# Substitutions in a nanobody against an acid sugar phosphatase

The starting design was a 122-residue nanobody modelled against a largely helical surface of an acid sugar phosphatase from Bacillota. All structures and outcomes here are computed predictions, untested by experiment.

Target sequence: MKTLVFDLDGTMYRGTQIIESAHQFLDYCIQNKIPFIFLTNNSMRTPQENVKHMQDMGYTNIEPSMFYNSAMAACQYVKKHYEGNRAYYIGKQGMKDALDQEGFIVDDENPDFVFIGLDKDATYKSYSKALSLILNGAKIIGTNNDRILAKPGGFEVGNGSVVDMFEYAANQKSPRIGKPNRAILDLCLDYFGLKEDEIILIGDNLETDIKLGFEQNIETVLVQTGVHKKKDIEQLKIYPTHVVNTLMDLVDYNFD

Starting binder: DVQLVESGGGLVQPGGSLRLSCAASGFTFIRYTMGWFRQAPGKEREFIGAILVRSGRTWYAYSEKGRFTISRDNSKNTLYLQMNSLRPEDTAVYYCAARGSVPFIEEYIDYWGQGTLVTVSS

Predicted complex (target, then binder):
Amino acid sequence: MKTLVFDLDGTMYRGTQIIESAHQFLDYCIQNKIPFIFLTNNSMRTPQENVKHMQDMGYTNIEPSMFYNSAMAACQYVKKHYEGNRAYYIGKQGMKDALDQEGFIVDDENPDFVFIGLDKDATYKSYSKALSLILNGAKIIGTNNDRILAKPGGFEVGNGSVVDMFEYAANQKSPRIGKPNRAILDLCLDYFGLKEDEIILIGDNLETDIKLGFEQNIETVLVQTGVHKKKDIEQLKIYPTHVVNTLMDLVDYNFD
Amino acid sequence: DVQLVESGGGLVQPGGSLRLSCAASGFTFIRYTMGWFRQAPGKEREFIGAILVRSGRTWYAYSEKGRFTISRDNSKNTLYLQMNSLRPEDTAVYYCAARGSVPFIEEYIDYWGQGTLVTVSS
């Protein structure tokens, strides 16, 4: 039985609004003992905050142990590949908790690493502080490289644009960790004790969820409840294994 | 045959502490996510927390607010729950649970213990 790996925003909900077909499908998975987890590039929320966010919308049977996010991946990546445990960061509670859980010591004077996660309240002054630490020798660790965030009525700066700003200023490259990069997948699979041939990646975004699986020959499902639609496939040349209108279209699929 | 045997339950005064143990046998302990559930009288069984198979990361129900700590000893095939600052509403039967895959929620649990009663009363 393959494990379903769901994205969050655009797949399970849009902002604070539940996607009812996803809710129904998750109930179907539970009723039929179909294994699943959540994998998100969003570094702003902790897994506990993700539970509360989804419960507030009407989801039930959601627990923190189901979630893996790009902040967790970034911290685990650094522990695996580098020496040092002193970190400064840009980010919200999701970034802070991931650092704490992995035993990093927050250091605003002489860190080994500056982690870059999305922080919508970041300022020119906070960015200048982070840059000073990077120019003084700290490594840039970006959690994900999403270019922009779409929202009702406009757009917001994506974490990847912030990472690129620091990379340009410091003439230094951050490791590529978040989706669609293989690093977050390998770390996620190890975290849950799963094998690459035992999963299906499900999401609304061709450039993150689907590209990750497409490039690794992993089964993928594009669900047309969010960012991308069937028409975007040929423009981007990123080919999902399956395309569905809603997650309830997957009822009676053979997940073996 | 798989067995999960809880111990350490009993009567404790409000504000007290207890440490529950769960001795596991009949399966490869290190390949399972382990955790605790509880069922208060007249209530549904609820998730307390889990310790994940590979990472060893612990997760707790949002409502626990840091009073409980889960740990495991792989050399003894034993799961622990340290409960501090106990309150009368913590009175429940506490169950050890094992899951060899994802997710870790009641509907998917592979093996359950028999439960151990914890009573918090003055």
């Amino acid at each position: 039985m393959k494990t379903l790996v769901f994205d969050l925003d655009g797949t399970m909900y849009r902002g604070t609004q539940i996607i009812e077909s996803a809710h129904q499908f998750l109930d179907y998975c539970i009723q039929n003992k179909i294994p699943f987890i959540f994998l998100t590039n969003n570094s702003m929320r902790t897994p506990q905050e993700n539970v509360k966010h989804m419960q507030d919308m009407g989801y039930t049977n959601i627990e923190p142990s189901m979630f893996y996010n790009s902040a967790m991946a970034a911290c685990q990546y650094v522990k695996k590949h580098y020496e040092g445990n002193r970190a400064y960061y840009i980010g919200k509670q999701g970034m802070k908790d991931a650092l704490d859980q992995e035993g990093f010591i927050v250091d605003d004077e002489n860190p080994d690493f500056v982690f870059i996660g999305l922080d919508k309240d970041a300022t020119y002054k906070s960015y200048s502080k982070a840059l000073s630490l990077i120019l003084n020798g700290a490594k840039i660790i970006g959690t994900n490289n999403d270019r922009i965030l779409a929202k009702p009525g406009g757009f917001e700066v994506g974490n990847g644009s912030v990472v690129d700003m620091f990379e340009y200023a410091a003439n230094q490259k951050s490791p590529r960790i978040g989706k669609p990069n293989r690093a977050i997948l390998d770390l996620c699979l190890d975290y849950f004790g799963l094998k690459e041939d035992e999963i299906i990646l499900i999401g609304d975004n061709l450039e993150t969820d689907i590209k990750l699986g497409f490039e690794q020959n992993i089964e993928t499902v594009l669900v047309q409840t969010g960012v991308h639609k069937k028409k975007d496939i040929e423009q981007l040349k990123i080919y999902p294994t399956h395309v569905v209108n809603t997650l309830m279209d997957l009822v009676d699929y053979n997940f073996d | 045959d798989v067995q999960l045997v809880e111990s350490g339950g009993g009567l404790v005064q409000p504000g007290g502490s207890l440490r529950l143990s769960c001795a596991a046998s009949g399966f490869t302990f290190i390949r399972y996510t382990m955790g605790w559930f509880r069922q208060a009288p007249g209530k549904e069984r609820e998730f307390i927390g889990a310790i994940l198979v590979r990472s060893g990361r612990t997760w707790y129900a949002y409502s626990e607010k840091g009073r409980f700590t889960i740990s495991r000893d792989n050399s003894k095939n034993t799961l622990y729950l340290q409960m501090n600052s106990l309150r009368p509403e913590d009175t429940a039967v506490y169950y050890c649970a094992a899951r060899g895959s994802v997710p870790f929620i009641e509907e998917y649990i592979d093996y359950w213990g028999q439960g151990t009663l914890v009573t918090v009363s003055s």

Numbering runs sequentially along each chain, without an antibody scheme. The binder's CDR2 loop gathered L52, S55, R57 and W59 around target Y191. In CDR3, V102, P103, I105 and Y108 covered a hydrophobic patch that included target I30, F36, I37 and M66.

## 1. Y108W

Y108W, in CDR3, was expected to hurt badly. The tyrosine had hydrogen-bonded to the backbone of target C29 and I34 while resting against I30, K33, I34 and F36. With tryptophan, the binder could not be placed reliably. The larger ring lacks a hydroxyl and probably could not reproduce that fit.

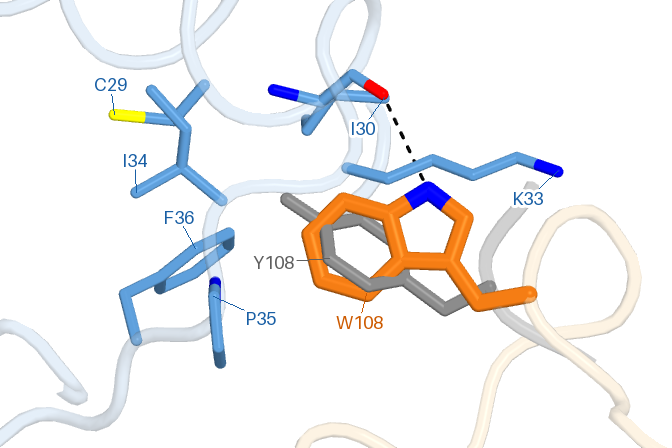
Y108W beside target C29, I30, I34 and F36, with the old side chain gray, the new one orange and target residues blue. Throughout, dashed lines are the polar contacts of just the one model drawn; some don't hold up in repeat predictions, and the text doesn't count them.

## 2. R99K

The CDR3 substitution R99K was predicted to do considerable harm. Arginine had only grazed target P35, yet lysine left the binding mode uncertain despite keeping the charge. The contacts do not explain this; arginine may have supported the loop's shape.

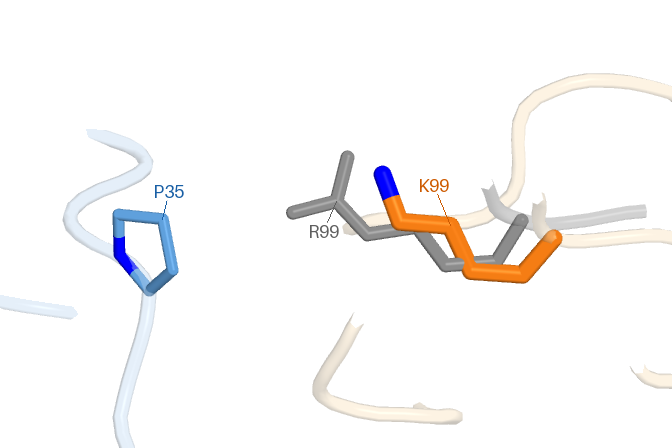
R99K shown with target P35.

## 3. R57Y

In CDR2, R57Y was expected to hurt. Arginine had lain against target Q101 and Y191, hydrogen-bonding to the former, whereas the tyrosine variant had no dependable placement. A rigid aromatic ring may suit this partly polar site poorly.

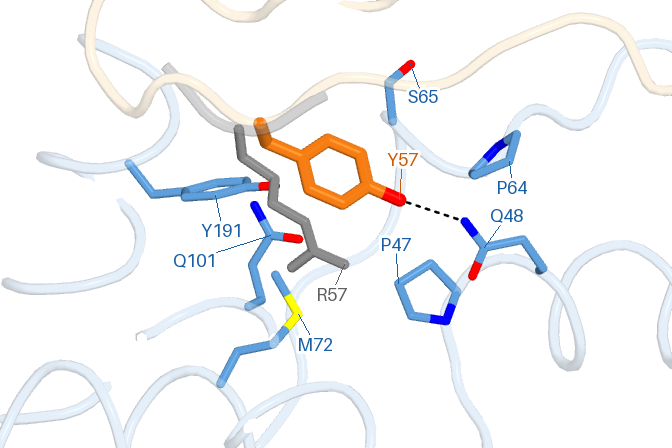
R57Y with target residues including M72, Q101 and Y191.

## 4. Y108R

A large penalty was predicted for Y108R. Tyrosine's packing and its bonds to the target backbone gave way to an uncertain complex. Arginine can donate hydrogen bonds, but presumably could not replace an aromatic ring against target I30 and F36.

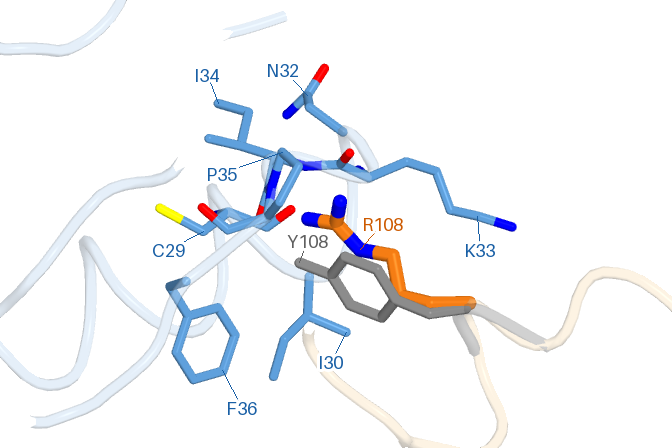
Y108R laid onto the earlier design's pose, near target C29, I30, I34 and F36.

## 5. E107D

E107D, in CDR3, was expected to make little difference, so the start remained the running best. The shorter aspartate preserved the negative charge, the contact with target I30 and the hydrogen bond from the binder's backbone to target K33.

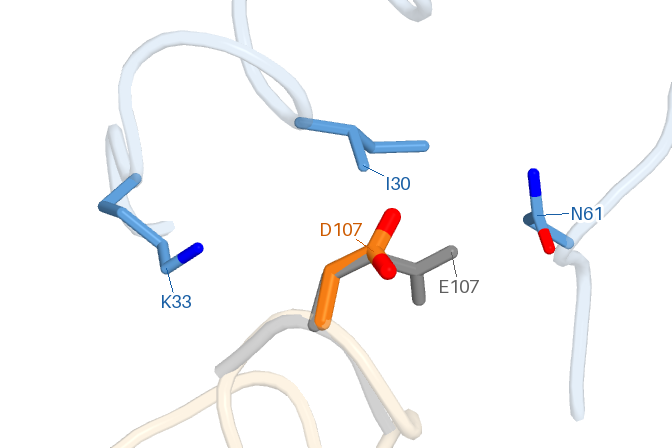
E107D beside target I30, K33 and N61.

## 6. V53R

V53R, in CDR2, was expected to help, and the variant became the running best. Valine had scarcely reached target F192, whereas arginine hydrogen-bonded to the backbone of F192 and G193. Its length and polar tip probably gave it access to carbonyl groups that valine could not use.

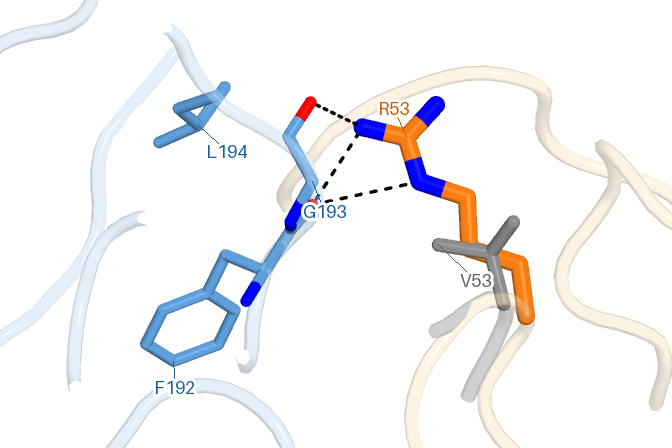
V53R beside target F192, G193 and L194.

## 7. F104S

The CDR3 substitution F104S was predicted to hurt severely. Phenylalanine had made only glancing contact with target E63 and S65, but with serine no trustworthy complex emerged. Such light contact cannot explain the loss, which suggests a structural role for the ring.

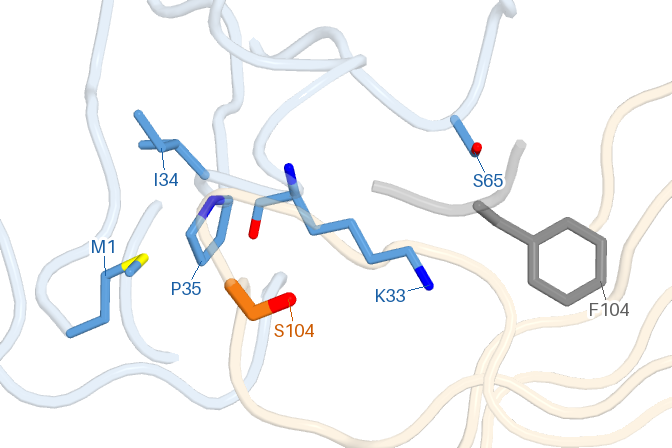
F104S superimposed on the earlier design's pose, with target K33, I34, P35 and S65.

## 8. E107S

E107S was expected to help and was carried forward with V53R. In the running best, glutamate had leaned on target I30; serine instead made a backbone hydrogen bond to target K33. The starting design had that bond too, so removing the negative charge may have mattered more.

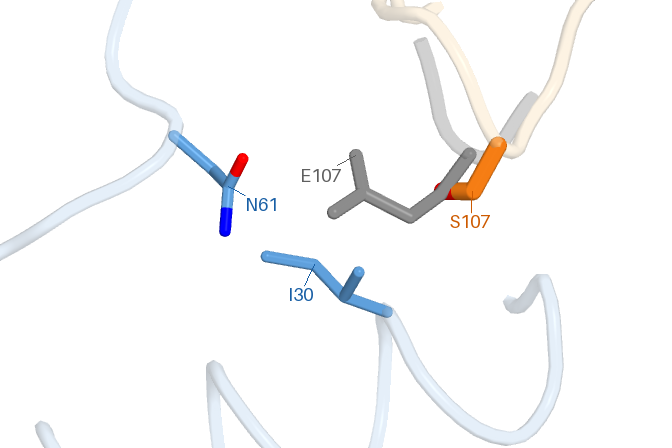
E107S shown with target I30 and N61.

## 9. S107T

No appreciable change was predicted for S107T, and serine stayed. Threonine lost the backbone bond to target K33 and only brushed I30 and K33, suggesting that the bond contributed little.

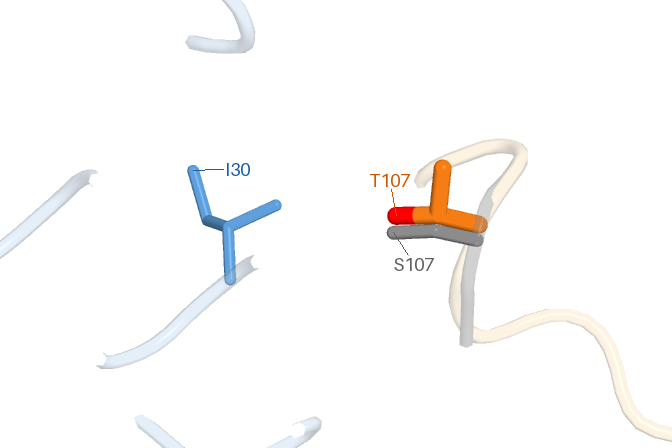
S107T beside target I30.

## 10. Y108T

Y108T was expected to hurt greatly. Threonine lost tyrosine's bonds to the target backbone and hardly reached I30 and K33, probably because it was too short.

The binder also shifted. Its F47 left target E63, R53 lost its bond to target F192, and R57 lost a salt bridge that the running best had made with target D97. New contacts from binder L52, R53 and R54 to target F192, E198 and G193, respectively, did not compensate.

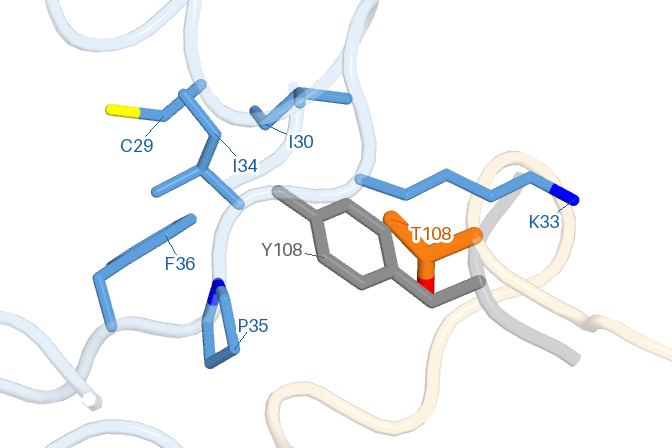
Y108T among target C29, I30, K33, I34 and F36.

## 11. S101D

In CDR3, S101D was predicted to help, and it joined V53R+E107S in the running best. Serine had lightly touched target L194, while aspartate skimmed T3, P35 and L194. These marginal contacts leave the gain unexplained, although an effect on loop shape or electrostatics is possible.

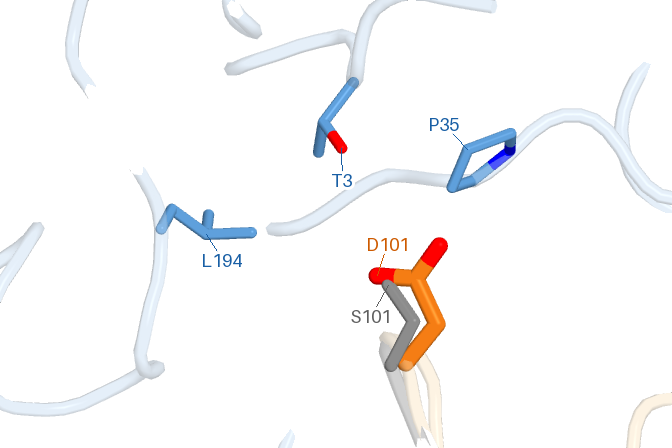
S101D beside target T3, P35 and L194.

## 12. V102L

Substantial harm was expected from V102L, in CDR3. Valine had nestled against target I37 and F192, but leucine left the binder's position in doubt. Both are hydrophobic, so the site probably had little tolerance for an extra carbon or different branching.

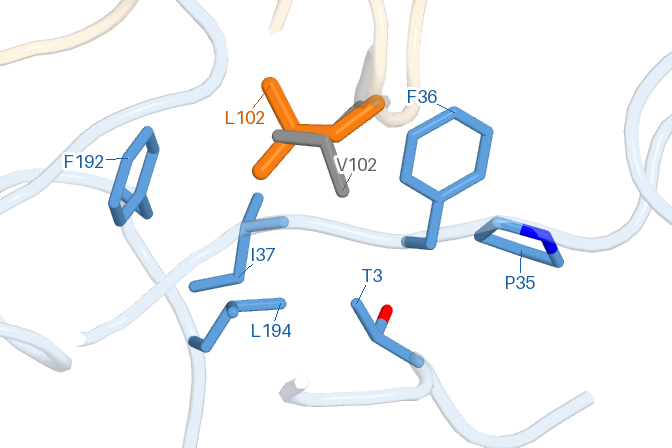
V102L with target residues including I37, F192 and L194.

## 13. S107L

S107L was expected neither to help nor to hurt and was not kept. Leucine traded the backbone bond to target K33 for packing against I30. The similar showing of serine, threonine and leucine fitted the idea that neutrality mattered more here than size.

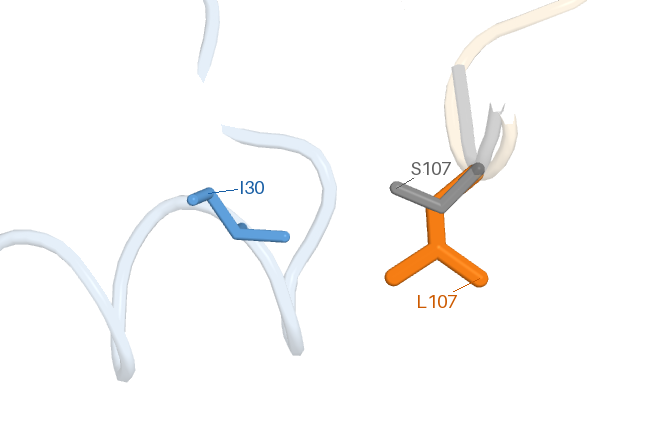
S107L beside target I30.

## 14. F104K

F104K was predicted to hurt sharply. Phenylalanine had sat at the fringe of target E63 and S65, and lysine, like serine, yielded no reliable placement. The contacts again offered little explanation, but both polar replacements may have deprived CDR3 of hydrophobic support.

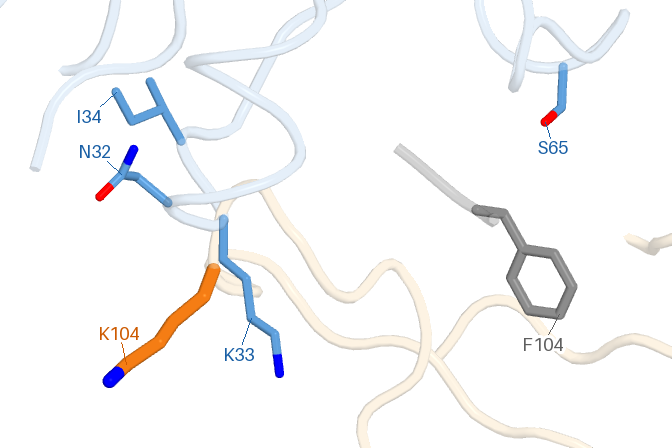
F104K overlaid on the earlier design's pose, with target N32, K33, I34 and S65.

## 15. Y108V

Y108V carried a heavy predicted cost. Valine only grazed target I30 and K33, and tyrosine's hydrogen bonds disappeared along with that from binder S107 to target K33. Binder V102 gained contact with target P35, and I105 with target N61, but a small hydrophobic residue apparently could not stand in for tyrosine.

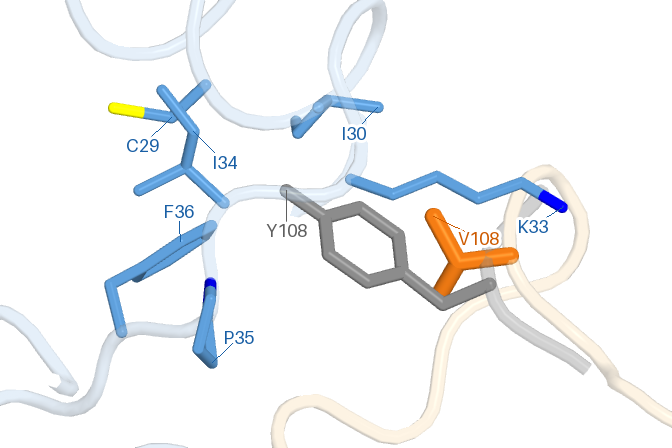
Y108V among target C29, I30, K33, I34 and F36.

## 16. R54H

The CDR2 substitution R54H was expected to be roughly neutral, and arginine was retained. Histidine still lay against target G193 but gave up the salt bridge to D190. That ion pair probably added little, as is common where water competes for charged groups.

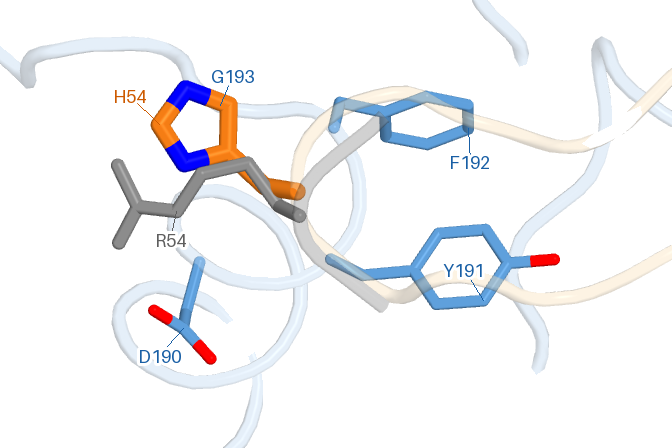
R54H beside target D190, Y191, F192 and G193.

## 17. R57N

Little effect was predicted for R57N, so this step left the running best unchanged. Asparagine lost arginine's salt bridge to target E102 and its packing against Q101, but kept the Q101 hydrogen bond and the Y191 contact. Together with R57Y, this suggested that a polar group that fits mattered more than charge.

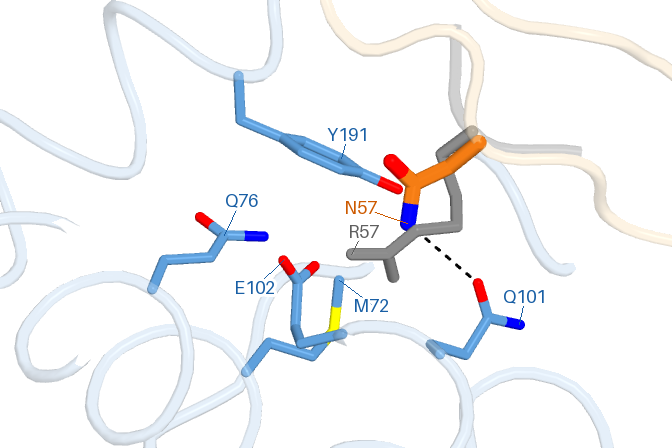
R57N with target residues including Q101, E102 and Y191.

## The final design and what the predictions favor

The overall best design carried V53R+S101D+E107S. It was expected to be far better than the start, and its interface was modelled with confidence.

Final binder: DVQLVESGGGLVQPGGSLRLSCAASGFTFIRYTMGWFRQAPGKEREFIGAILRRSGRTWYAYSEKGRFTISRDNSKNTLYLQMNSLRPEDTAVYYCAARGDVPFIESYIDYWGQGTLVTVSS

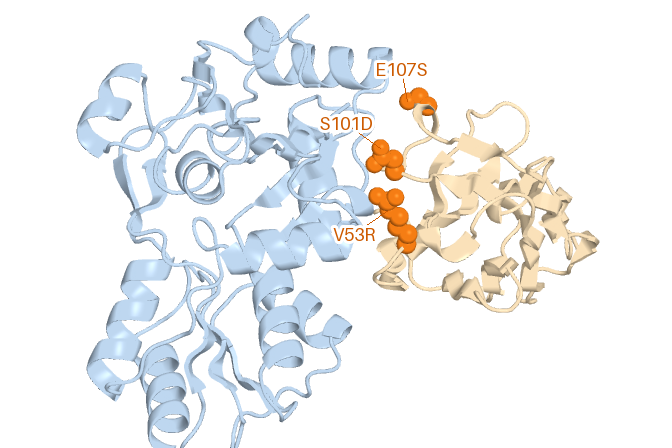
The whole final complex, with the target pale blue, the binder pale orange and the side chains changed by V53R+S101D+E107S as orange spheres.

The predictions favor a closely fitted CDR3 over the target's hydrophobic patch. Binder position 108 calls for tyrosine, which combined ring packing with hydrogen bonds to the target backbone, and position 102 for a compact valine. Binder R99 and F104 are best preserved despite their slight contacts. Aspartate is favored at 101, and an uncharged residue at 107.

In CDR2, the predictions favor arginine at 53 to reach the backbone of target F192 and G193, and arginine or asparagine at 57 to bond with target Q101. Position 54 accepts arginine or histidine. Binder L52, S55, W59, P103 and I105, with framework F47 and Y62, also lined the final interface but were never varied.

The substitutions to avoid are tyrosine at 57, polar replacements for F104, and any of the tested alternatives to Y108. Chemical similarity was no safeguard: R99K, V102L and Y108W all looked conservative, and all were expected to hurt badly.